Nanobody variants against elongation factor Tu

Target, elongation factor Tu from Paenibacillaceae: MFELEVKDVFKITGRGYVIAGEITESGAILRNGDTLVNKEDREQKIEVNSIEMLNYGSASRKLNHIGFLTDISDEAAKALVGKRLCKK

Starting nanobody, numbered sequentially along the chain: EVQLVESGGGLVEAGGSLRLSCVASGLTLSDYALAWFRQVPGQEREFVSHISGIFDFTYYADSVKGRFTISRDNAKNAMYLQMNELKPDDTAVYYCAAISRYGGTADEPGSYAFWGQGTQVTVSS

Backbone model:
Amino acid sequence: MFELEVKDVFKITGRGYVIAGEITESGAILRNGDTLVNKEDREQKIEVNSIEMLNYGSASRKLNHIGFLTDISDEAAKALVGKRLCKK
Amino acid sequence: EVQLVESGGGLVEAGGSLRLSCVASGLTLSDYALAWFRQVPGQEREFVSHISGIFDFTYYADSVKGRFTISRDNAKNAMYLQMNELKPDDTAVYYCAAISRYGGTADEPGSYAFWGQGTQVTVSS
């Protein structure tokens, strides 16, 4: 199982939202094209469009941090802060 | 009153490096997402780099990716832009900007609530 806790969200023009978070369970690998599910709203599915090295160029990159692009509304993205997203 | 003050600009030869600083007063930068924009007279402000609020996730314009590094030091209430391998096309006034950490679009100037006055960077060939 893979699980992350969402910490930051921000939008990029023409690309959609970046969902950034801390990996809390790493039993599976997250890949482009995966679908994550909000643990608090199992009907909400979040598509992993691209896992980008968004902290690329940082001197101190944390191994348990991850970011990915997804296409969701402003309201959906804001509501994800603090939530846990998972895949089996 | 909120102030963002840039410094560190100047004249540098192509291939050189500069480090820009942005120091804030009247707000706590750790509560904000931060960005650098740049502007050549007669043109619109161009997105350079963004750093997110909590996890310091960074995003860069393609034209600077791999050459510029955005960072922050919350203890000093400051943000930085390390600019390496500078090119004449990097010549511009550089502005720091701040927005609440989930309030808008990272690469659009209209999303940012607070702005500095700018610092000039000039890259000679």
């Amino acid at each position: 199982m893979f699980e992350l806790e969402v910490k930051d969200v921000f939008k990029i023009t023409g690309r959609g939202y970046v969902i950034a978070g801390e990996i809390t369970e790493s039993g599976a690998i997250l890949r482009n094209g995966d679908t994550l599910v909000n643990k608090e709203d199992r009907e909400q599915k979040i598509e992993v469009n691209s896992i980008e090295m968004l902290n690329y160029g940082s001197a101190s990159r944390k191994l348990n941090h991850i970011g990915f692009l997804t296409d969701i509304s402003d309201e959906a993205a804001k509501a994800l802060v603090g939530k846990r997203l998972c895949k089996k | 009153e909120v102030q963002l003050v840039e410094s560190g600009g100047g004249l540098v030869e192509a291939g050189g490096s500069l480090r820009l600083s942005c120091v804030a007063s009247g707000l706590t930068l750790s509560d904000y997402a931060l960005a650098w924009f740049r502007q050549v007279p007669g043109q619109e402000r161009e997105f350079v780099s963004h750093i997110s609020g909590i996890f310091d996730f960074t995003y860069y314009a393609d034209s600077v990716k791999g050459r510029f590094t955005i960072s922050r030091d919350n203890a000093k209430n400051a943000m930085y832009l390390q600019m390496n391998e500078l090119k004449p096309d990097d010549t511009a006034v550089y502005y720091c900007a701040a927005i609440s950490r989930y309030g808008g679009t990272a690469d659009e100037p209209g999303s940012y609530a607070f702005w500095g006055q700018g610092t000039q960077v000039t890259v000679s060939s």

All structures and binding effects here are computed predictions, not experimental findings.

Variant 1. T105W/D107E changed CDR3, where T105 lay against target K11, I12 and T13, and D107 touched I12 and hydrogen-bonded to the backbone and side chain of T13. With both edits in the sequence, predicted affinity was lower, and the starting sequence remained the parent. The binder could no longer be placed reliably. The bulky tryptophan may have crowded the site, or the longer glutamate may have overshot T13.

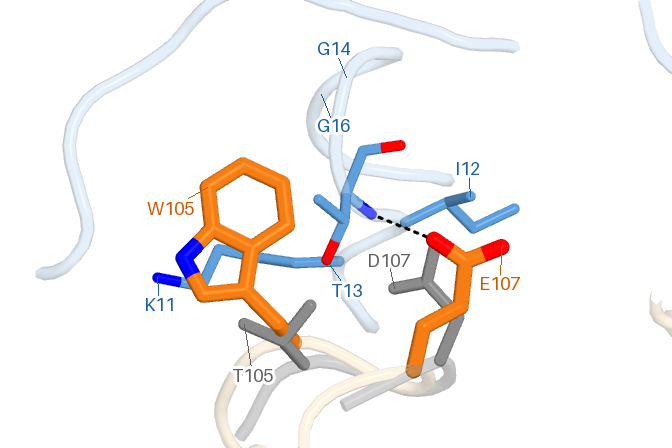
T105W/D107E near target K11, I12 and T13, with old side chains in gray, new ones in orange and target residues in blue. These views use one predicted model apiece and draw its polar contacts as dashes; some don't hold up in repeat predictions, and the text doesn't count them.

Variant 2. I54H/G104W replaced CDR2 I54, which touched target D8 and bonded to it through the backbone, and CDR3 G104, which grazed target K11. Introduced into the parent sequence, the pair produced essentially no net change in predicted binding and was not kept. H54 retained the backbone bond and leaned on target K7. W104 met target F10 and formed a backbone bond with K11, but binder T105 lost touch with I12 and T13, so gains and losses may have cancelled.

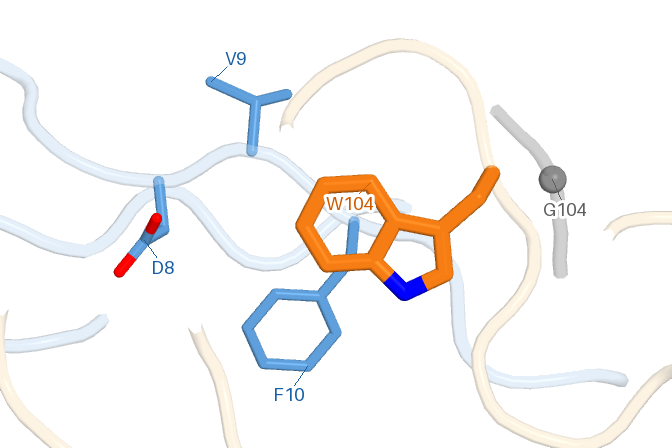
G104W beside target D8, V9 and F10.

Variant 3. G53K added a long, positive side chain at a CDR2 position that only brushed target D8. Binding-wise, the variant was predicted to be improved, and it became the parent sequence. K53 still hardly touched D8. Binder F55 gained contact with target A20 and Y102 with D8, while S52 let go of D8, T105 left I12, and R101 came near the like-charged target K78. These mixed shifts did not explain the gain, though replacing a flexible glycine may have steadied the loop.

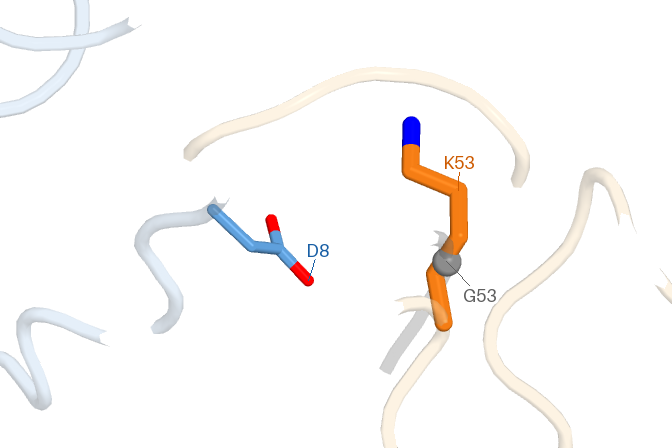
G53K beside target D8.

Variant 4. Y59I/Y102R removed two tyrosines: Y59 in CDR2 rested on target I12 and R15, and Y102 in CDR3 on D8 and V81. The model indicated impaired binding, and the edits were dropped. I59 touched F10 and I12 but not R15, while R102 kept only V81. Despite its opposite charge, the arginine did not engage D8, suggesting that a ring fitted there better, although either edit could have caused the loss.

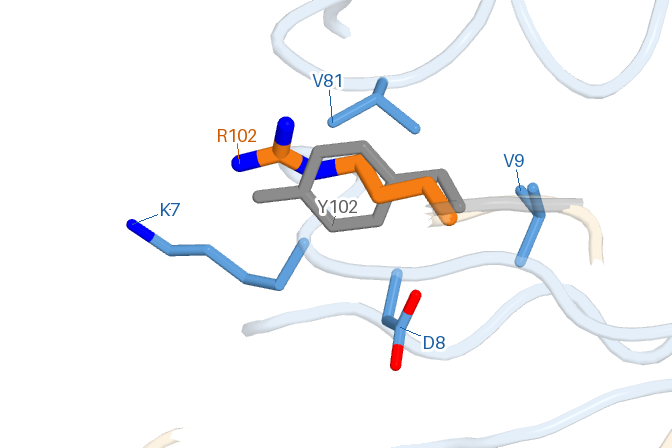
Y102R among target K7, D8, V9 and V81.

Variant 5. Y59M/E108F altered the same tyrosine over target I12 and R15, along with CDR3 E108, which lightly touched target T13. The computed verdict was destabilizing for binding, so the parent sequence stood. M59 held I12 alone, and F108 found no stable partner. Trading a charged residue near the polar T13 for an unpartnered hydrophobic ring may have been costly, but the two effects could not be separated.

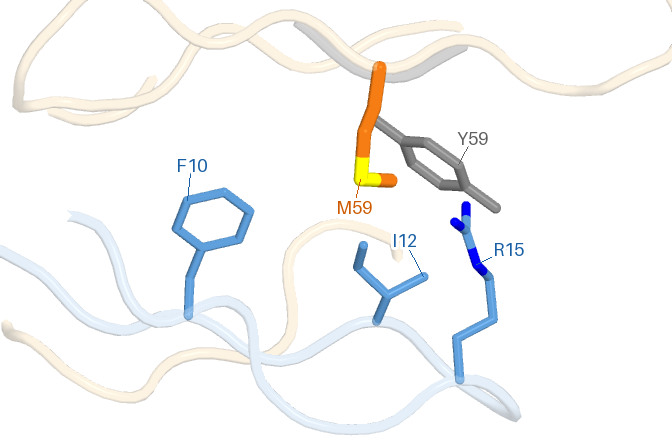
Y59M near target F10, I12 and R15.

Variant 6. D56E lengthened a CDR2 residue whose backbone hydrogen-bonded to that of target G57. The binder bearing it underperformed the parent sequence in the predictions and was set aside. E56 merely skimmed target N55, Y56 and S60, without the G57 bond. Binder I54 also lost its packing against D8, and F55 against E22. Since the charge was unchanged, the extra length probably unsettled this stretch of CDR2.

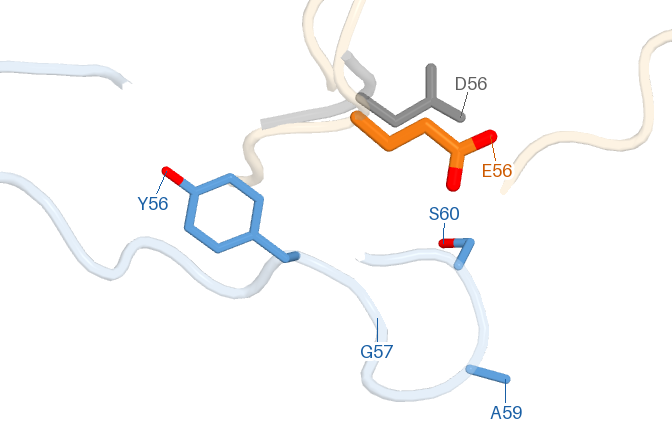
D56E beside target Y56, G57, A59 and S60.

Variant 7. K53S/F57L changed K53, at the edge of target D8, and F57, whose CDR2 ring covered target F10, A20, Y56, I66 and G67. Once these edits were in, predicted affinity fell, and neither was retained. S53 hydrogen-bonded to D8, and binder R101 moved away from target K78. L57 kept F10 and A20 and reached target L54, but gave up Y56, I66 and G67. Poorer coverage of this largely hydrophobic patch, the loss of the helpful lysine, or both probably outweighed the new bond.

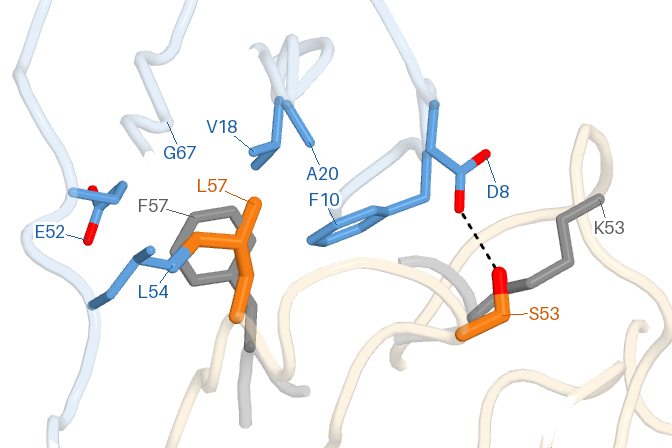
K53S/F57L with target D8, F10, A20, L54 and G67.

Variant 8. I54V/A113D shortened I54, which sat against target K7 and D8, and placed an acid at CDR3 A113, which had no lasting target contact. In the parent sequence, the pair produced a predicted gain in binding, and both edits were carried forward. V54 kept K7 and D8 and added a backbone bond to D8. D113 stayed off the target, while binder R101 no longer sat close to target K78. A better-seated CDR2 or reduced charge repulsion could have accounted for the gain.

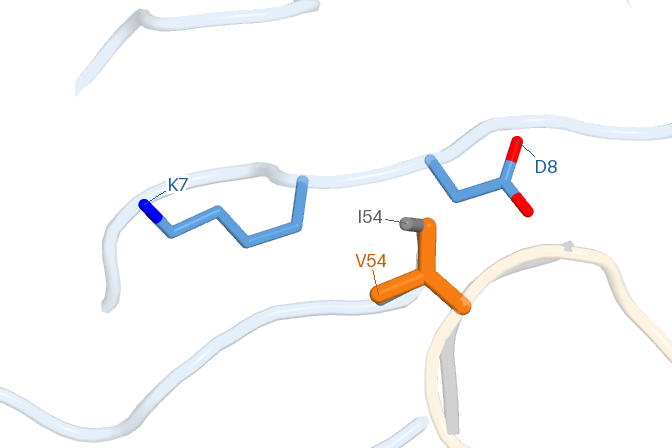
I54V against target K7 and D8.

Variant 9. Y102W/T105A enlarged the ring lying on target D8 and V81 and trimmed the threonine lying on target K11. Predicted binding was severely impaired, and the variant was discarded. W102 shifted to V9 and K78, while A105 still touched K11. Binder Y59 gained F10, but F55 lost A20, and the backbone bonds from G103 to target V9 and from G104 to K11 disappeared. The larger ring may have pulled CDR3 out of its pairing with the target strand.

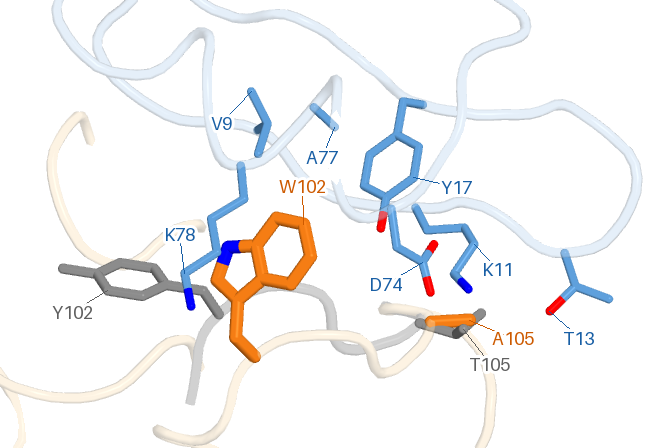
Y102W/T105A near target V9, K11, Y17 and K78, with the old binder laid onto the new pose.

Variant 10. R101L/T105D replaced CDR3 R101, which had no persistent target contact, and T105, which leaned on target K11. The model returned greatly impaired binding, leaving the parent sequence in place. L101 remained unengaged. D105 kept K11 and hydrogen-bonded to T13, and binder K53 gained a backbone bond to D8. These contacts did not account for the loss; an effect on the shape of CDR3 itself was one possibility.

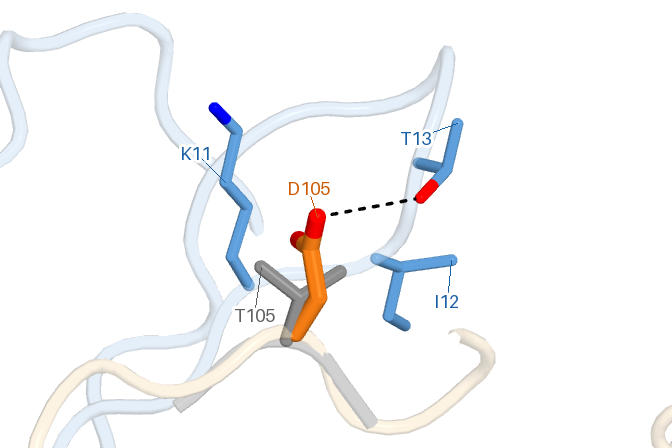
T105D beside target K11, I12 and T13.

Variant 11. Y102L/G103A changed the tyrosine on target D8 and V81 and its neighbor G103, whose backbone bonded to target V9 and Y17. The pair was predicted to destabilize binding and was not adopted. L102 touched only V81. A103 preserved the V9 bond and pressed against Y17 and K78, but no longer hydrogen-bonded to Y17. As in variant 4, removing the ring at 102 went with losing its D8 contact, which may have contributed.

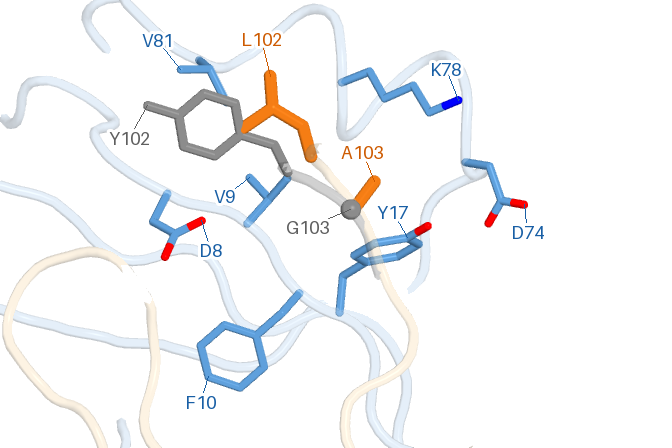
Y102L/G103A among target D8, V9, Y17, K78 and V81.

Variant 12. G103L/D107E altered two hydrogen-bonding CDR3 residues, G103 at target V9 and Y17 and D107 at target T13. The binder bearing these edits fell far short of the parent sequence in predicted binding and was dropped. No dependable binding pose emerged. D107E was shared with variant 1, which also lost its pose, hinting that the T13 bonds needed the shorter aspartate, though the leucine could not be excluded.

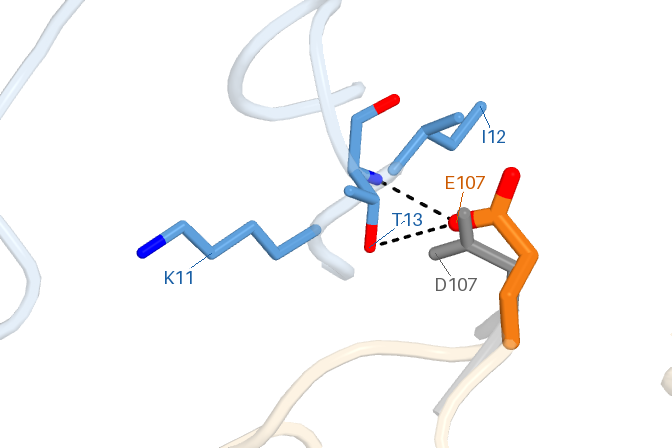
D107E near target K11, I12 and T13.

Variant 13. F55L/G103Y replaced the CDR2 ring that contacted target K7, A20, G21, E22 and H65, and again the glycine bonded to V9 and Y17. With these edits, predicted affinity was about unchanged, and the parent sequence was retained. L55 kept those neighbors except E22, and binder S52, K53 and L55 all gained hydrogen bonds to target D8. Y103 exchanged its backbone bonds for contact with D74 and K78, and binder Y102 lost D8. A firmer CDR2 may have offset a looser CDR3.

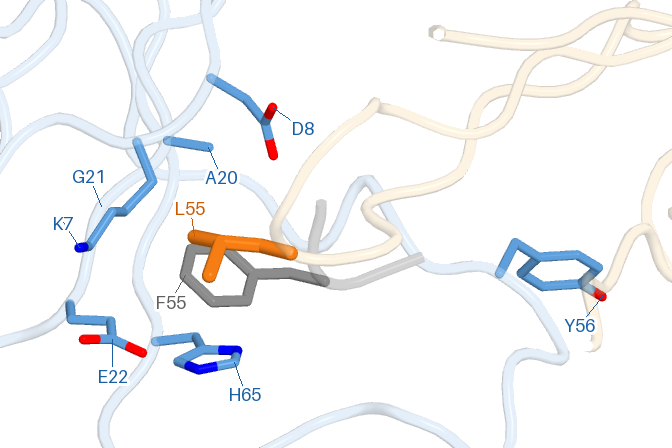
F55L among target K7, D8, A20, G21, E22 and H65.

Variant 14. Y59E/D107L put an acid in place of the tyrosine on target I12 and a hydrocarbon in place of the aspartate bonded to T13. Introduced into the parent sequence, the edits produced a large predicted loss in binding and were abandoned. The position of the binder became uncertain. Both were plausible mismatches, since glutamate offered a charge to a hydrophobic residue and the leucine side chain could not hydrogen-bond.

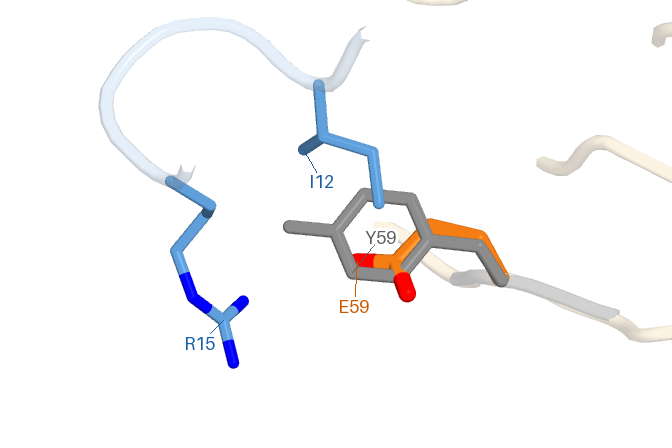
Y59E near target I12 and R15, with the variant laid onto the earlier design's pose.

Variant 15. S52G/F55Y removed the CDR2 serine side chain touching target F10 and added a hydroxyl to the ring at target K7, A20, G21, E22 and H65. In modelled binding, the variant was heavily impaired, and it was not kept. G52 only grazed D8. Y55 hydrogen-bonded to E22 and kept K7 and H65, but left A20 and G21. Binder V54 lost its hold on D8, although K53 gained a backbone bond there and A106 reached F10. The hydroxyl may have drawn the ring off its seat, or the glycine may have loosened the loop.

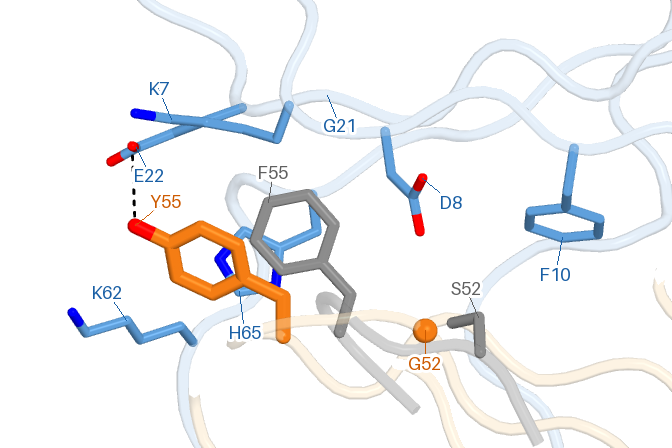
S52G/F55Y with target K7, D8, F10, G21, E22 and H65.

Variant 16. Y59L alone replaced the tyrosine resting on target I12. The model showed essentially unaltered binding, and the parent sequence kept Y59. L59 still contacted I12, while binder H50 lost touch with target F10. A hydrophobic side chain without a ring apparently sufficed here, which suggested, without proving, that the partner edits mattered in variants 4 and 5.

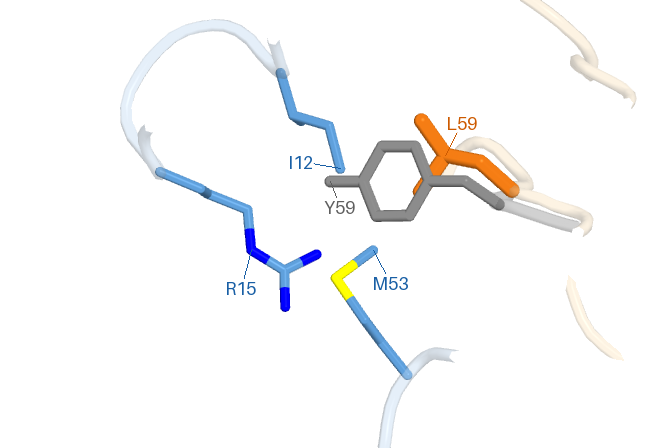
Y59L near target I12, R15 and M53.

Variant 17. Y102L/T105Q changed the CDR3 residues touching target D8 and V81 and target K11, respectively. The predicted verdict was strongly destabilizing for binding, and neither edit was taken forward. L102 held D8 but not V81, and Q105 kept K11 and bonded to T13. Binder Y59 gained F10 and V18, while V54 lost its backbone bond to D8. Leucine again seemed unable to span both partners of the ring, and, as in variant 10, a bond from 105 to T13 did not rescue the design.

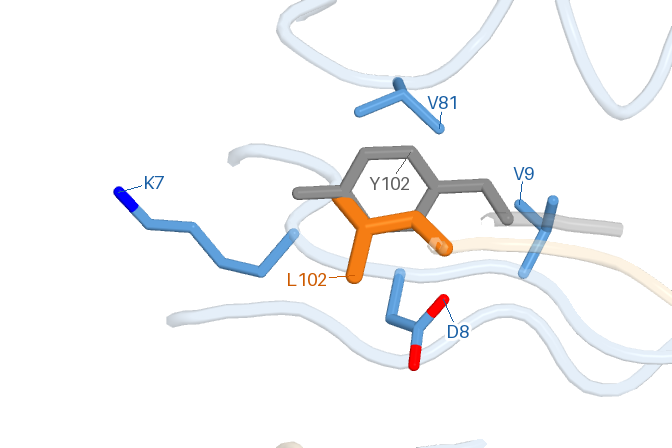
Y102L among target K7, D8, V9 and V81.

Variant 18. Y59G/D107G stripped away the side chains that rested on target I12 and hydrogen-bonded to T13. The resulting binder was predicted to underperform the parent sequence by a wide margin and was discarded. It had no trustworthy placement on the target. Removing both side chains probably left this end of the interface unanchored, and the glycines may also have made the loops more mobile.

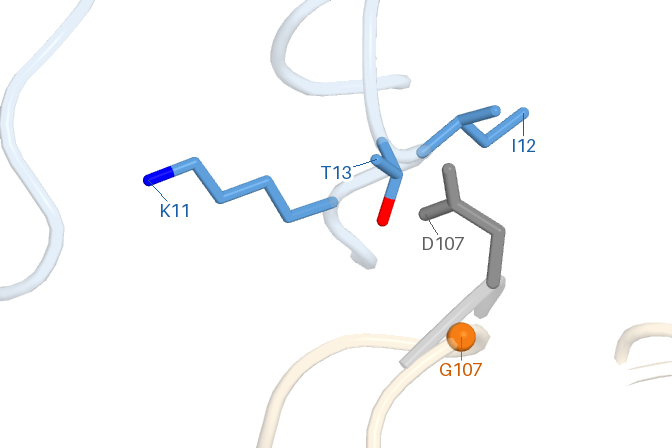
D107G near target K11, I12 and T13.

Variant 19. F55L/Y102F exchanged the ring at target K7, A20, G21, E22 and H65 for leucine and removed the hydroxyl from the ring on D8 and V81. Once both edits were in, predicted affinity was higher, and the variant became the parent sequence. Both residues kept their neighbors, and L55 added backbone bonds to target D8 and R61. Binder S52 and K53 also bonded to D8, as in variant 13. That recurrence suggested that leucine let CDR2 settle closer, here with the CDR3 contacts intact, though neither edit was tested alone.

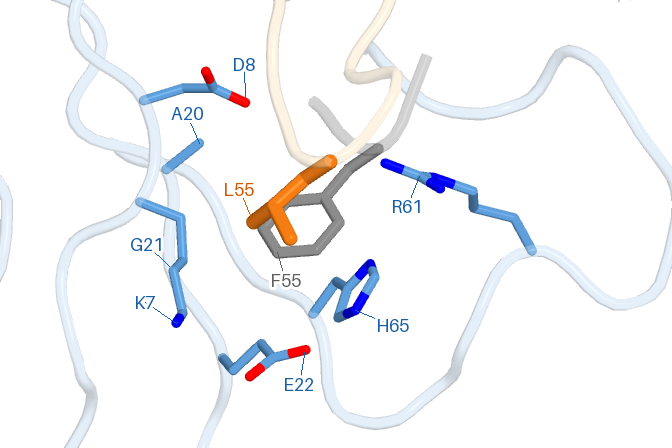
F55L among target K7, D8, A20, G21, E22, R61 and H65.

The best design overall was variant 19, carrying G53K/I54V/F55L/Y102F/A113D. It had a confidently modelled interface and far better predicted binding than the starting nanobody.

Final sequence: EVQLVESGGGLVEAGGSLRLSCVASGLTLSDYALAWFRQVPGQEREFVSHISKVLDFTYYADSVKGRFTISRDNAKNAMYLQMNELKPDDTAVYYCAAISRFGGTADEPGSYDFWGQGTQVTVSS

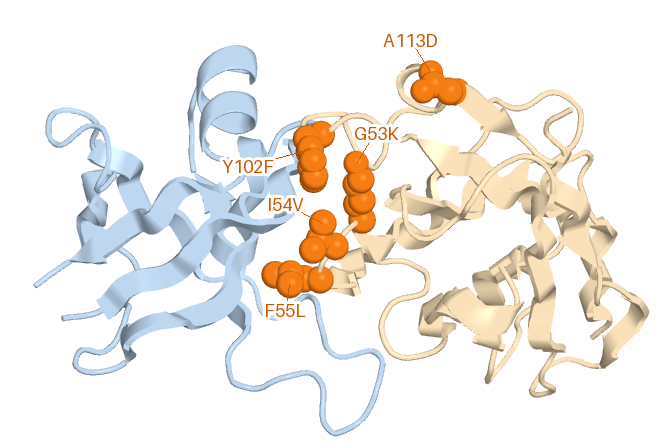
The whole final complex, with the target in pale blue, the binder in pale orange and side chains that differ from the start as orange spheres.

The predictions favored a binder that gripped the target stretch from K7 to T13 with both CDR2 and CDR3. In CDR2, S52 and the backbone of residues 53 to 55 gathered hydrogen bonds around target D8. Lysine was preferred to glycine at 53, and aspartate to glutamate at 56. The best design had compact hydrophobic side chains at 54 and 55, with F57 covering target F10 and A20. Position 59 accepted tyrosine or leucine against target I12.

In CDR3, the predictions favored a phenylalanine or tyrosine ring at 102, spanning target D8 and V81. G103, G104 and A106 supplied backbone bonds to target V9 and K11, although large residues at 103 or 104 were tolerated in some pairings. Threonine at 105 lay against K11, and the short acid D107 held T13.

Changes to avoid, on these predictions, were replacing T105 or D107, putting arginine, leucine or tryptophan at 102, and combining glycine at 52 with tyrosine at 55. Every variant that replaced D107 lost a reliable pose. All these warnings came from paired edits, so the responsibility of any one residue remained an inference. A new side-chain hydrogen bond was no guarantee of better predicted binding, particularly when existing packing or backbone bonds were lost.